Designing a nanobody against a helix and strand site on ferrous iron transport protein A

The site considered here on ferrous iron transport protein A, from an unclassified member of the Planctomycetaceae, poses a problem of mixed chemistry. A helix and a neighbouring strand present a nonpolar patch ringed by charges of both signs, and the strand offers backbone groups for hydrogen bonding. A binder has to cover the patch without leaving the polar groups around it short of partners.

The target sequence is: MSYTTGMELVPLCAMTAGETGLIREVDGTADFVKRLCEMGLSHGSEIQMLTPGTPCIVAVNHQRISLRGDDEMAIYVEILRPALKN

The starting binder, a nanobody of 122 residues, is: QVQLVESGGGSVQPGESLRLSCQASGRIVTLDDMAWYRQAPGKQRELVARIILDILEMYGDSAWGRFTISRDNTRNTVYLQMTSLNVEDTAVYYCNGDTFRNGRPEPDNSYWGRGTQVTVSS

The predicted pose of the binder on its target:
Amino acid sequence: MSYTTGMELVPLCAMTAGETGLIREVDGTADFVKRLCEMGLSHGSEIQMLTPGTPCIVAVNHQRISLRGDDEMAIYVEILRPALKN
Amino acid sequence: QVQLVESGGGSVQPGESLRLSCQASGRIVTLDDMAWYRQAPGKQRELVARIILDILEMYGDSAWGRFTISRDNTRNTVYLQMTSLNVEDTAVYYCNGDTFRNGRPEPDNSYWGRGTQVTVSS
Repeated sequence: MSYTTGMELVPLCAMTAGETGLIREVDGTADFVKRLCEMGLSHGSEIQMLTPGTPCIVAVNHQRISLRGDDEMAIYVEILRPALKN
Repeated sequence: QVQLVESGGGSVQPGESLRLSCQASGRIVTLDDMAWYRQAPGKQRELVARIILDILEMYGDSAWGRFTISRDNTRNTVYLQMTSLNVEDTAVYYCNGDTFRNGRPEPDNSYWGRGTQVTVSS
């Protein structure tokens, strides 16, 4: 199964306020990524950008979460929009 | 053995501030996932704030905008700065900590303090 598509995939920090997307990749240490998955920050989860920045504020599973994008963690999101053309 | 010891609770008037501290004791513990919970009489325990490493913070609805969680990794201590307190914030506040495992199936490594009372009354 491929988790990478021809759809636009952006780092979380590049989302604008109000955008919604699907988490496609979470990078970090294995233990940290596992903890994030237990919280619902995993492949296929819907995420909405509320306040861009560092830290940014996002909504996941009806929770507001403050996230700092740095060398230890990166989240990549497929923005929800019409399918791309070849 | 890991013990979590809360401090900084007490009685204050509405609108005032308090800072809670929670220090982990024990020579082998790094608590990467730390949180504050509270329980008021007649209510279920609820999350107040949680911090994972220095990367992720989350807050319960009642704490959002008024409370700030932070940590001092050199002292294995987590703080809860509470501002604009009101009578609905009266509760026992509990510190909770958890450690990561290196991909192994292990028993729970969640630790709880015995709580510190915060009372807000005029």

Residues are numbered sequentially along each chain, with no antibody numbering scheme. Every structure and effect described comes from a computed prediction of the interface, not from measurement.

At the outset, the binder's CDR2 loop covers target F32 and M39 and runs along the strand bearing target S66. Its CDR3 loop meets the helix near target D31, while binder D33 and D98 form salt bridges with target R35. Each round mutates the best design so far, the incumbent, and is judged against it.

Round 1 makes D54Q, I55Y and E57Q in CDR2. D54 grazes target R68, I55 rests against target F32, E72 and M73, and the backbones of I55 and E57 pair with target R68 and S66. If these mutations are made, predicted binding goes down sharply. No reliable pose emerges, so crowding by the larger tyrosine is only a conjecture. The starting design stays.

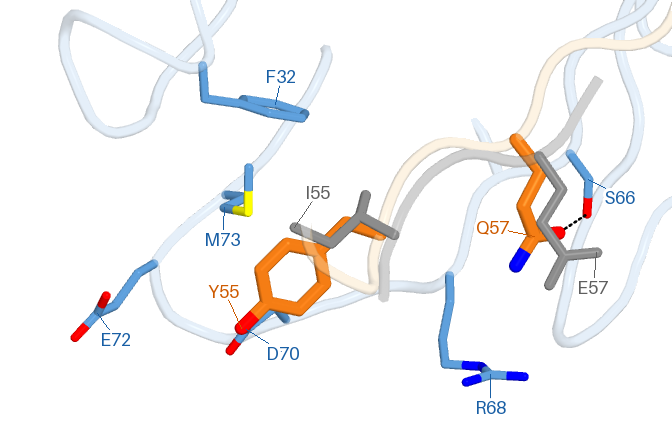
I55Y and E57Q near target F32, S66, R68 and M73, with old side chains gray, new ones orange and target residues blue. Here and below, any dashes link polar atoms that lie close in one sampled model; the description keeps to bonds found in a majority of the models.

For round 2, consider F100L and N102K in CDR3. F100 lies against target D31, F32 and R35, and N102 makes a backbone hydrogen bond to target D31. Relative to the incumbent, predicted affinity is lowered, and the pair is dropped. L100 still reaches target F32 and R35 but leaves D31, which K102 only brushes. The looser hold on target D31 probably outweighs a new backbone hydrogen bond from binder T99 to target R35.

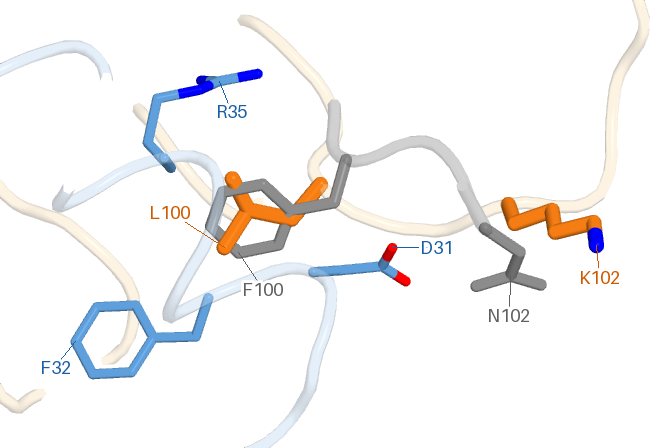
F100L and N102K beside target D31, F32 and R35.

Round 3 combines D54S, E57V and Y59E in CDR2. E57 pairs with the backbone of target S66, while D54 skims target R68 and Y59 skims target Q63 and R64. Following these mutations, the complex shows greatly impaired binding in the prediction, and the incumbent stands. The variant cannot be placed with confidence, and the modest original contacts do not explain the loss.

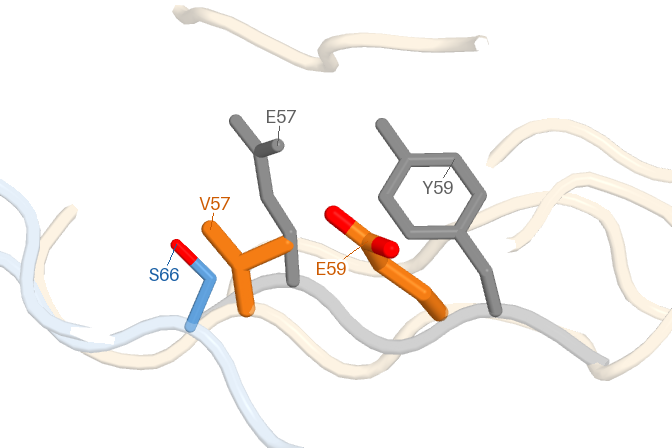
E57V and Y59E with target S66.

Round 4 introduces L56F, Y59A and F100Y. L56 sits among target M39, I65 and L67, Y59 borders the strand, and F100 lies on the helix. With these changes, modelled binding falls steeply, and none is kept. The new geometry is uncertain, although a rigid ring at position 56 may fit poorly between helix and strand.

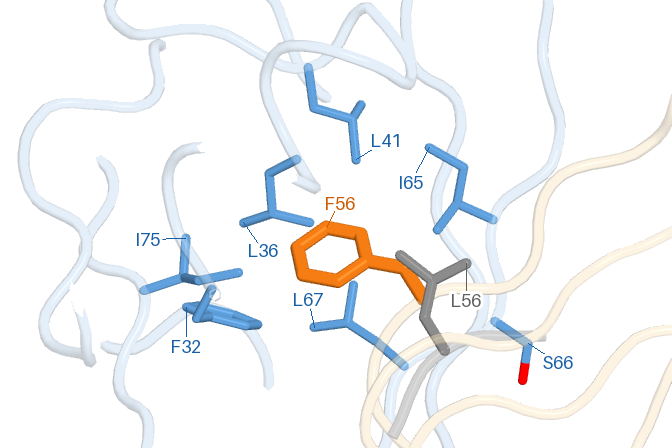
L56F among target F32, L36, I65 and L67.

Round 5 concerns D54Y and N102R, which replace a glancing contact with target R68 and a residue hydrogen bonded to target D31. Expected affinity is far below that of the incumbent, which remains. Arginine might seem a natural partner for the target aspartate, but there is no dependable structure to support that pairing or to assign a cause.

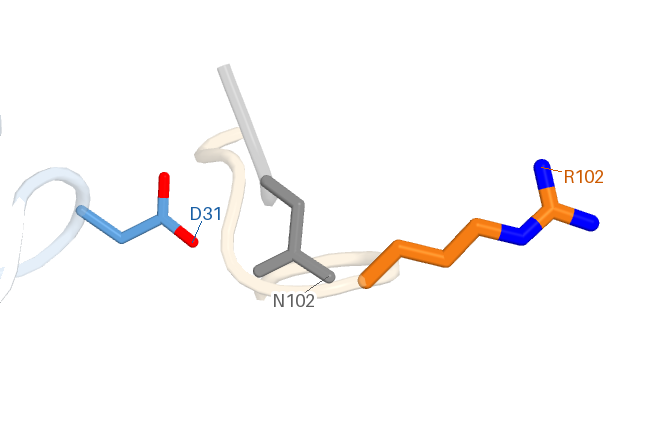
N102R near target D31, laid onto the earlier design's pose.

Round 6 pairs L56K with R101Y. L56 contacts nonpolar target M39, I65 and L67, whereas R101 scarcely reaches target D31. After these mutations, computed binding is severely impaired, and both are discarded. The pose is unresolved, but the cost of burying a lysine charge among nonpolar groups is a plausible cause.

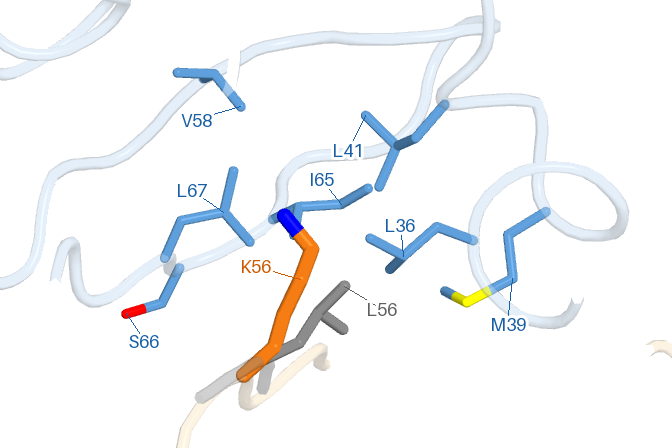
L56K among target L36, M39, I65 and L67, laid onto the earlier pose.

Round 7 makes R50F, Y59Q and F100Y. R50, in CDR2, leans on target M39 close to the like charge of target R35, while Y59 skirts the strand and F100 covers target D31, F32 and R35. If all three are made, predicted binding drops sharply, leaving the incumbent in place. No trustworthy arrangement results, and any relief of charge repulsion is apparently outweighed.

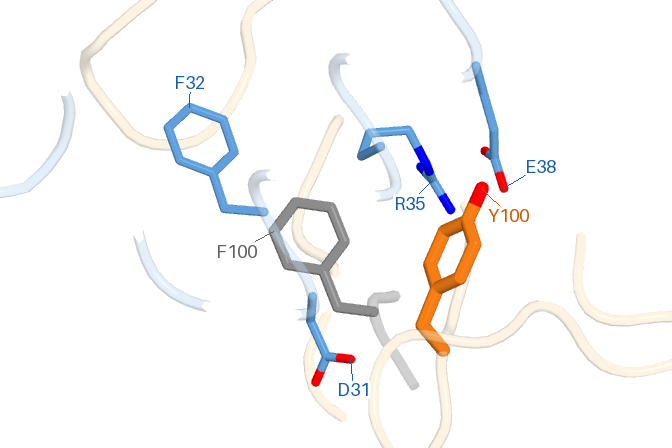
F100Y beside target D31, F32, R35 and E38, laid onto the earlier pose.

In round 8, consider F100E and R101H, at the ring that lies on the target helix and its neighbour near target D31. Modelled affinity is greatly lowered, and the variant is set aside. Its contacts cannot be established, but glutamate would plausibly give up packing on target F32 while bringing negative charge toward target D31.

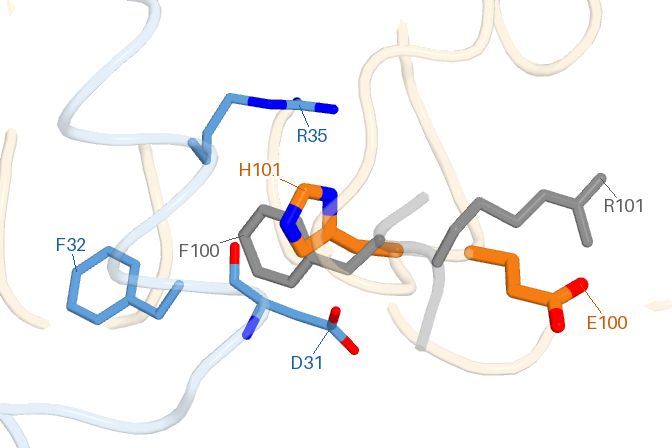
F100E and R101H with target D31, F32 and R35, laid onto the earlier pose.

Round 9 brings together E57L, D98A and F100L. E57 pairs with target S66, D98 forms a salt bridge with target R35, and F100 rests against that same arginine. Following these mutations, predicted binding is strongly impaired, and the incumbent holds. No pose is well defined. Alanine cannot keep the salt bridge, which may matter, though its effect is not isolated.

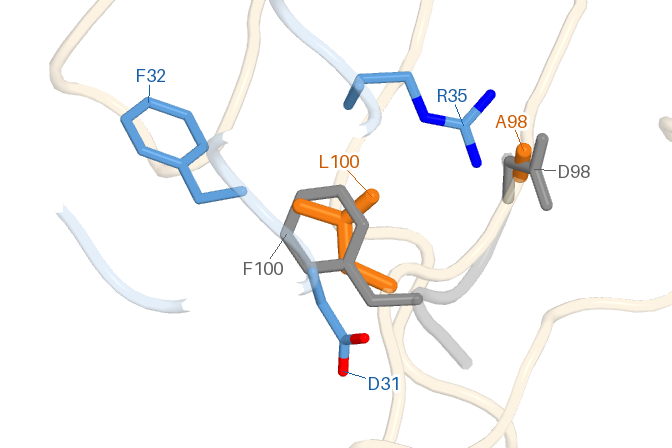
F100L and D98A beside target D31, F32 and R35.

Round 10 introduces I52F, D54G and G103D. I52, in CDR2, covers target F32 and M39, D54 brushes target R68, and G103 makes a backbone hydrogen bond to target D31. With these made, computed binding goes down a long way, and they are dropped. F52 additionally reaches target R35, and binder Y59 pairs with the backbone of target R64. However, D103 has no stable contact and binder F100 leaves target F32, suggesting that CDR3 is unsettled.

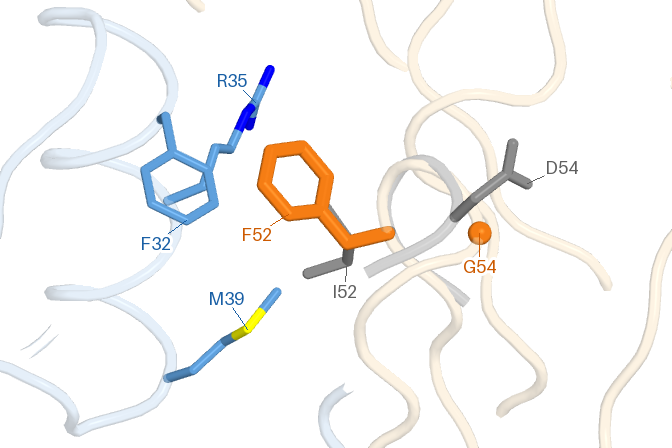
I52F and D54G with target F32, R35 and M39.

For round 11, take I55F and F100W. Both original residues touch target F32, with I55 also meeting target E72 and M73, and F100 target D31 and R35. Predicted affinity is much lower than that of the incumbent, which is retained. W100 keeps the same partners, and F55 trades target E72 for D70. The binder gains contacts along the strand, but its R50 and L56 both lose target M39, so the larger rings may lever CDR2 away from that part of the helix.

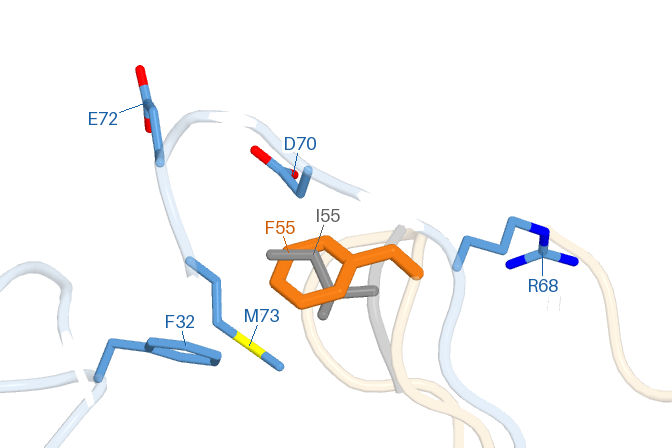
I55F among target F32, R68, D70, E72 and M73.

Round 12 couples I55F with L56V. I55 touches target F32, E72 and M73, and L56 touches target M39, I65 and L67. Following the pair, modelled binding is heavily impaired, and the variant is rejected. F55 now meets target F32 and D70, V56 meets target F32, M39 and L67, and binder R50 again loses target M39. The resemblance to round 11 casts suspicion on the shared F55.

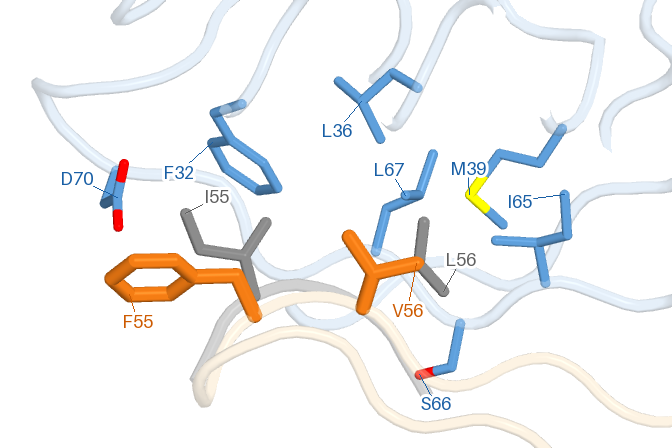
I55F and L56V among target F32, M39, I65, L67 and D70.

Round 13 makes M58N, F100E and R101T. M58, in CDR2, lies against target Q63, F100 sits on the helix, and R101 grazes target D31. If these are made, expected binding falls sharply, and the incumbent continues. No credible pose is available, but as in round 8, an acid replacing the ring at position 100 is a likely contributor.

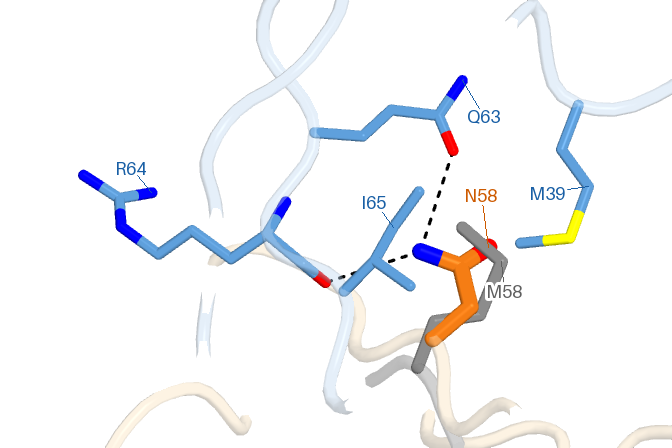
M58N near target M39, Q63, R64 and I65.

In round 14, consider I52L, L56V and T99S. I52 covers target F32 and M39, L56 meets target M39, I65 and L67, and T99, in CDR3, has no lasting contact. Predicted affinity is raised, and this variant becomes the incumbent. L52 adds contact with target R35, V56 exchanges target I65 for M73, and S99 makes a backbone hydrogen bond to target R35.

Elsewhere, binder R50 gains a salt bridge with target E38 and binder Y59 pairs with the backbone of target R64, although binder I55 loses target M73 and binder D33 nears the like charge of target E38. Small changes of shape may let the loops seat better, but no single mutation can be credited. Valine at 56 is evidently acceptable in this setting, which strengthens the case against F55 in round 12.

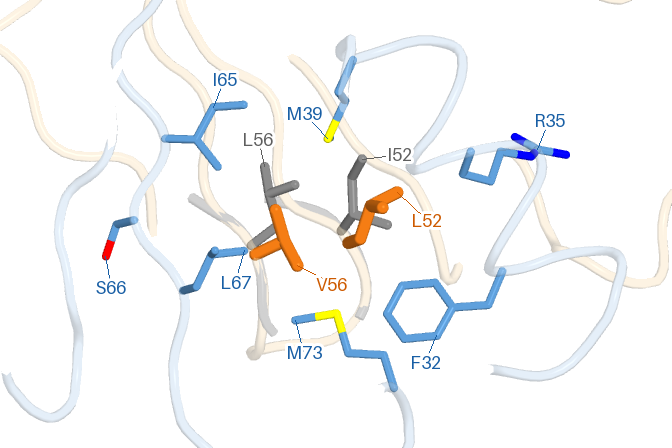
L56V and I52L among target F32, R35, M39, L67 and M73.

Round 15 applies R50Q, I55K and V56W. R50 bridges to target E38 and touches target M39, I55 lies on target F32 and E72, and V56 nestles against target M39, L67 and M73. Following these mutations, computed binding is greatly impaired, and none is carried forward. The placement is uncertain, but a lost salt bridge, a charge beside target F32 and excess bulk at 56 could each contribute.

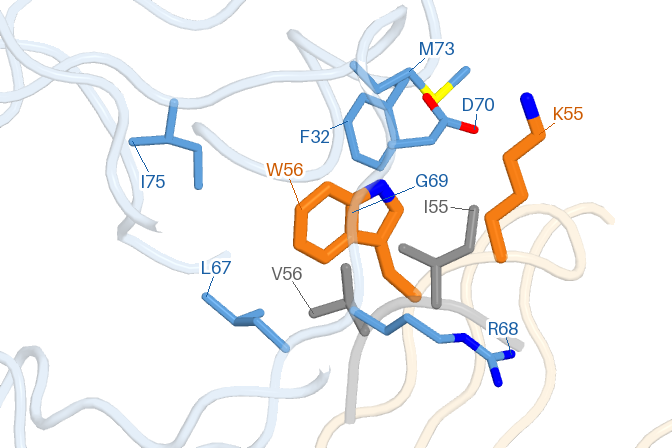
V56W and I55K near target F32, L67, R68 and M73.

Round 16 makes L53R and M58Q in CDR2. In the incumbent, L53 touches target F32 and E72, and M58 touches target M39, Q63 and I65. If both are made, predicted binding goes up, and the variant takes over as incumbent. R53 forms a salt bridge with target E72, while Q58 hydrogen bonds to target Q63 and still rests on target M39 and I65. Binder R101 and N102 also gain backbone hydrogen bonds to target D31. The benefit probably comes from giving polar target groups complementary partners while keeping side chains long enough to pack.

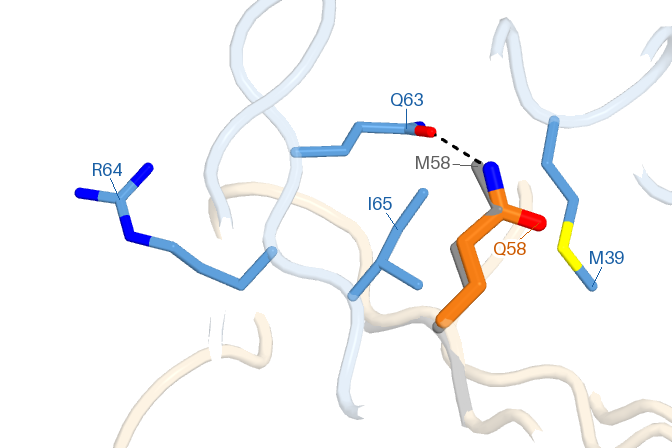
M58Q near target M39, Q63, R64 and I65.

For round 17, consider E57I and N109Q. E57 now makes a salt bridge with target R68 as well as its backbone bond to target S66, while N109, in CDR3, has no persistent contact. Modelled affinity is raised, and both mutations join the incumbent. I57 keeps the backbone bond without the salt bridge, and Q109 finds no steady partner. Binder R53 and V56 lose packing against target E72 and F32, respectively. These contacts do not explain the gain, although isoleucine's preference for extended strands may steady CDR2.

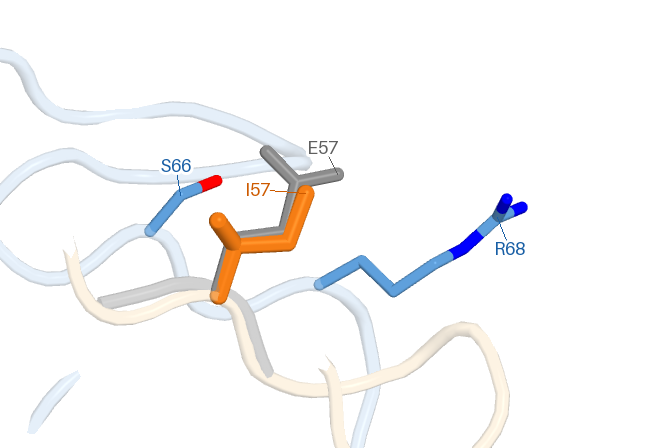
E57I beside target S66 and R68.

Round 18 pairs L52R with I55V. L52 covers target F32, R35 and M39, and I55 touches target F32 while pairing with the backbone of target R68. Following these mutations, predicted binding is severely impaired, and the incumbent stays. No reliable pose is obtained. Arginine would put a charge on the nonpolar patch beside target R35, a likely penalty, though the shorter valine may also cost packing.

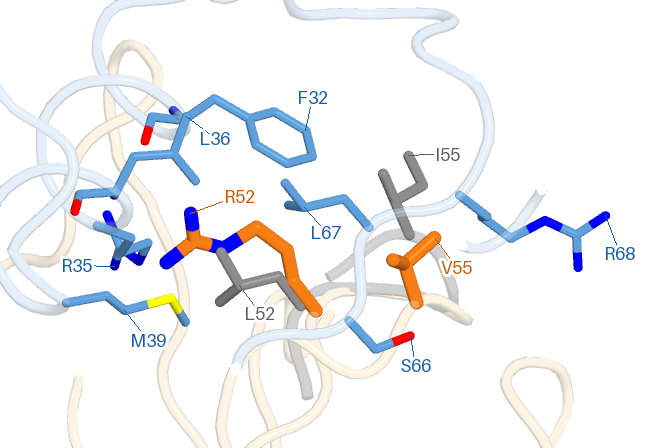
I55V and L52R near target F32, R35, M39 and R68, laid onto the earlier pose.

The best design overall is that of round 17, which carries I52L, L53R, L56V, E57I, M58Q, T99S and N109Q. Its interface is modelled with confidence, and it is predicted to bind far better than the starting nanobody.

Its sequence is: QVQLVESGGGSVQPGESLRLSCQASGRIVTLDDMAWYRQAPGKQRELVARILRDIVIQYGDSAWGRFTISRDNTRNTVYLQMTSLNVEDTAVYYCNGDSFRNGRPEPDQSYWGRGTQVTVSS

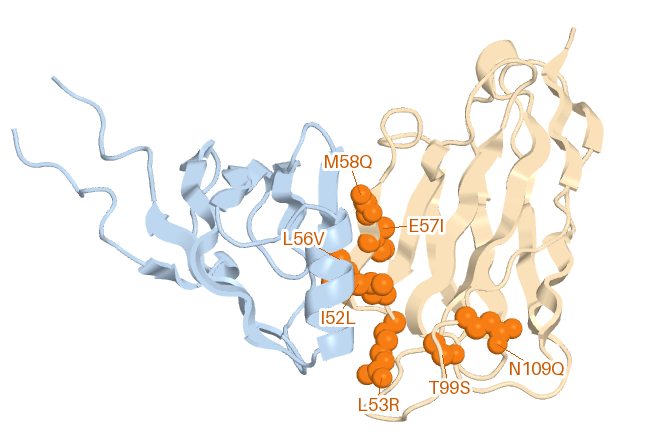
The whole final complex, with the target pale blue, the binder pale orange and side chains that differ from the start as orange spheres.

Because mutations always come in groups, preferences at single positions remain inferences. The predictions favor a core of moderately sized aliphatic side chains, binder L52, I55 and V56, over target F32, L36, M39 and L67. Beside it, the backbones of binder I55, I57 and Y59 pair with target R68, S66 and R64, and binder framework residue W64 rests on target I57 and R64. On the helix, they favor keeping binder F100 and the CDR3 backbone hydrogen bonds to target D31.

Around the rim, the predictions favor complementary polar groups: binder D33 and D98 for target R35, binder D108 for target K34, binder R50 for target E38, binder R53 for target E72, and binder Q58 for target Q63. Every variant that replaces binder R50, D54 or F100 fares worse, though the faint contact of D54 does not show why it should matter. Above all, the predictions argue against aromatic or positively charged side chains at binder positions 52, 55 and 56, and favor keeping charge at the edge of the nonpolar patch, where it has a partner.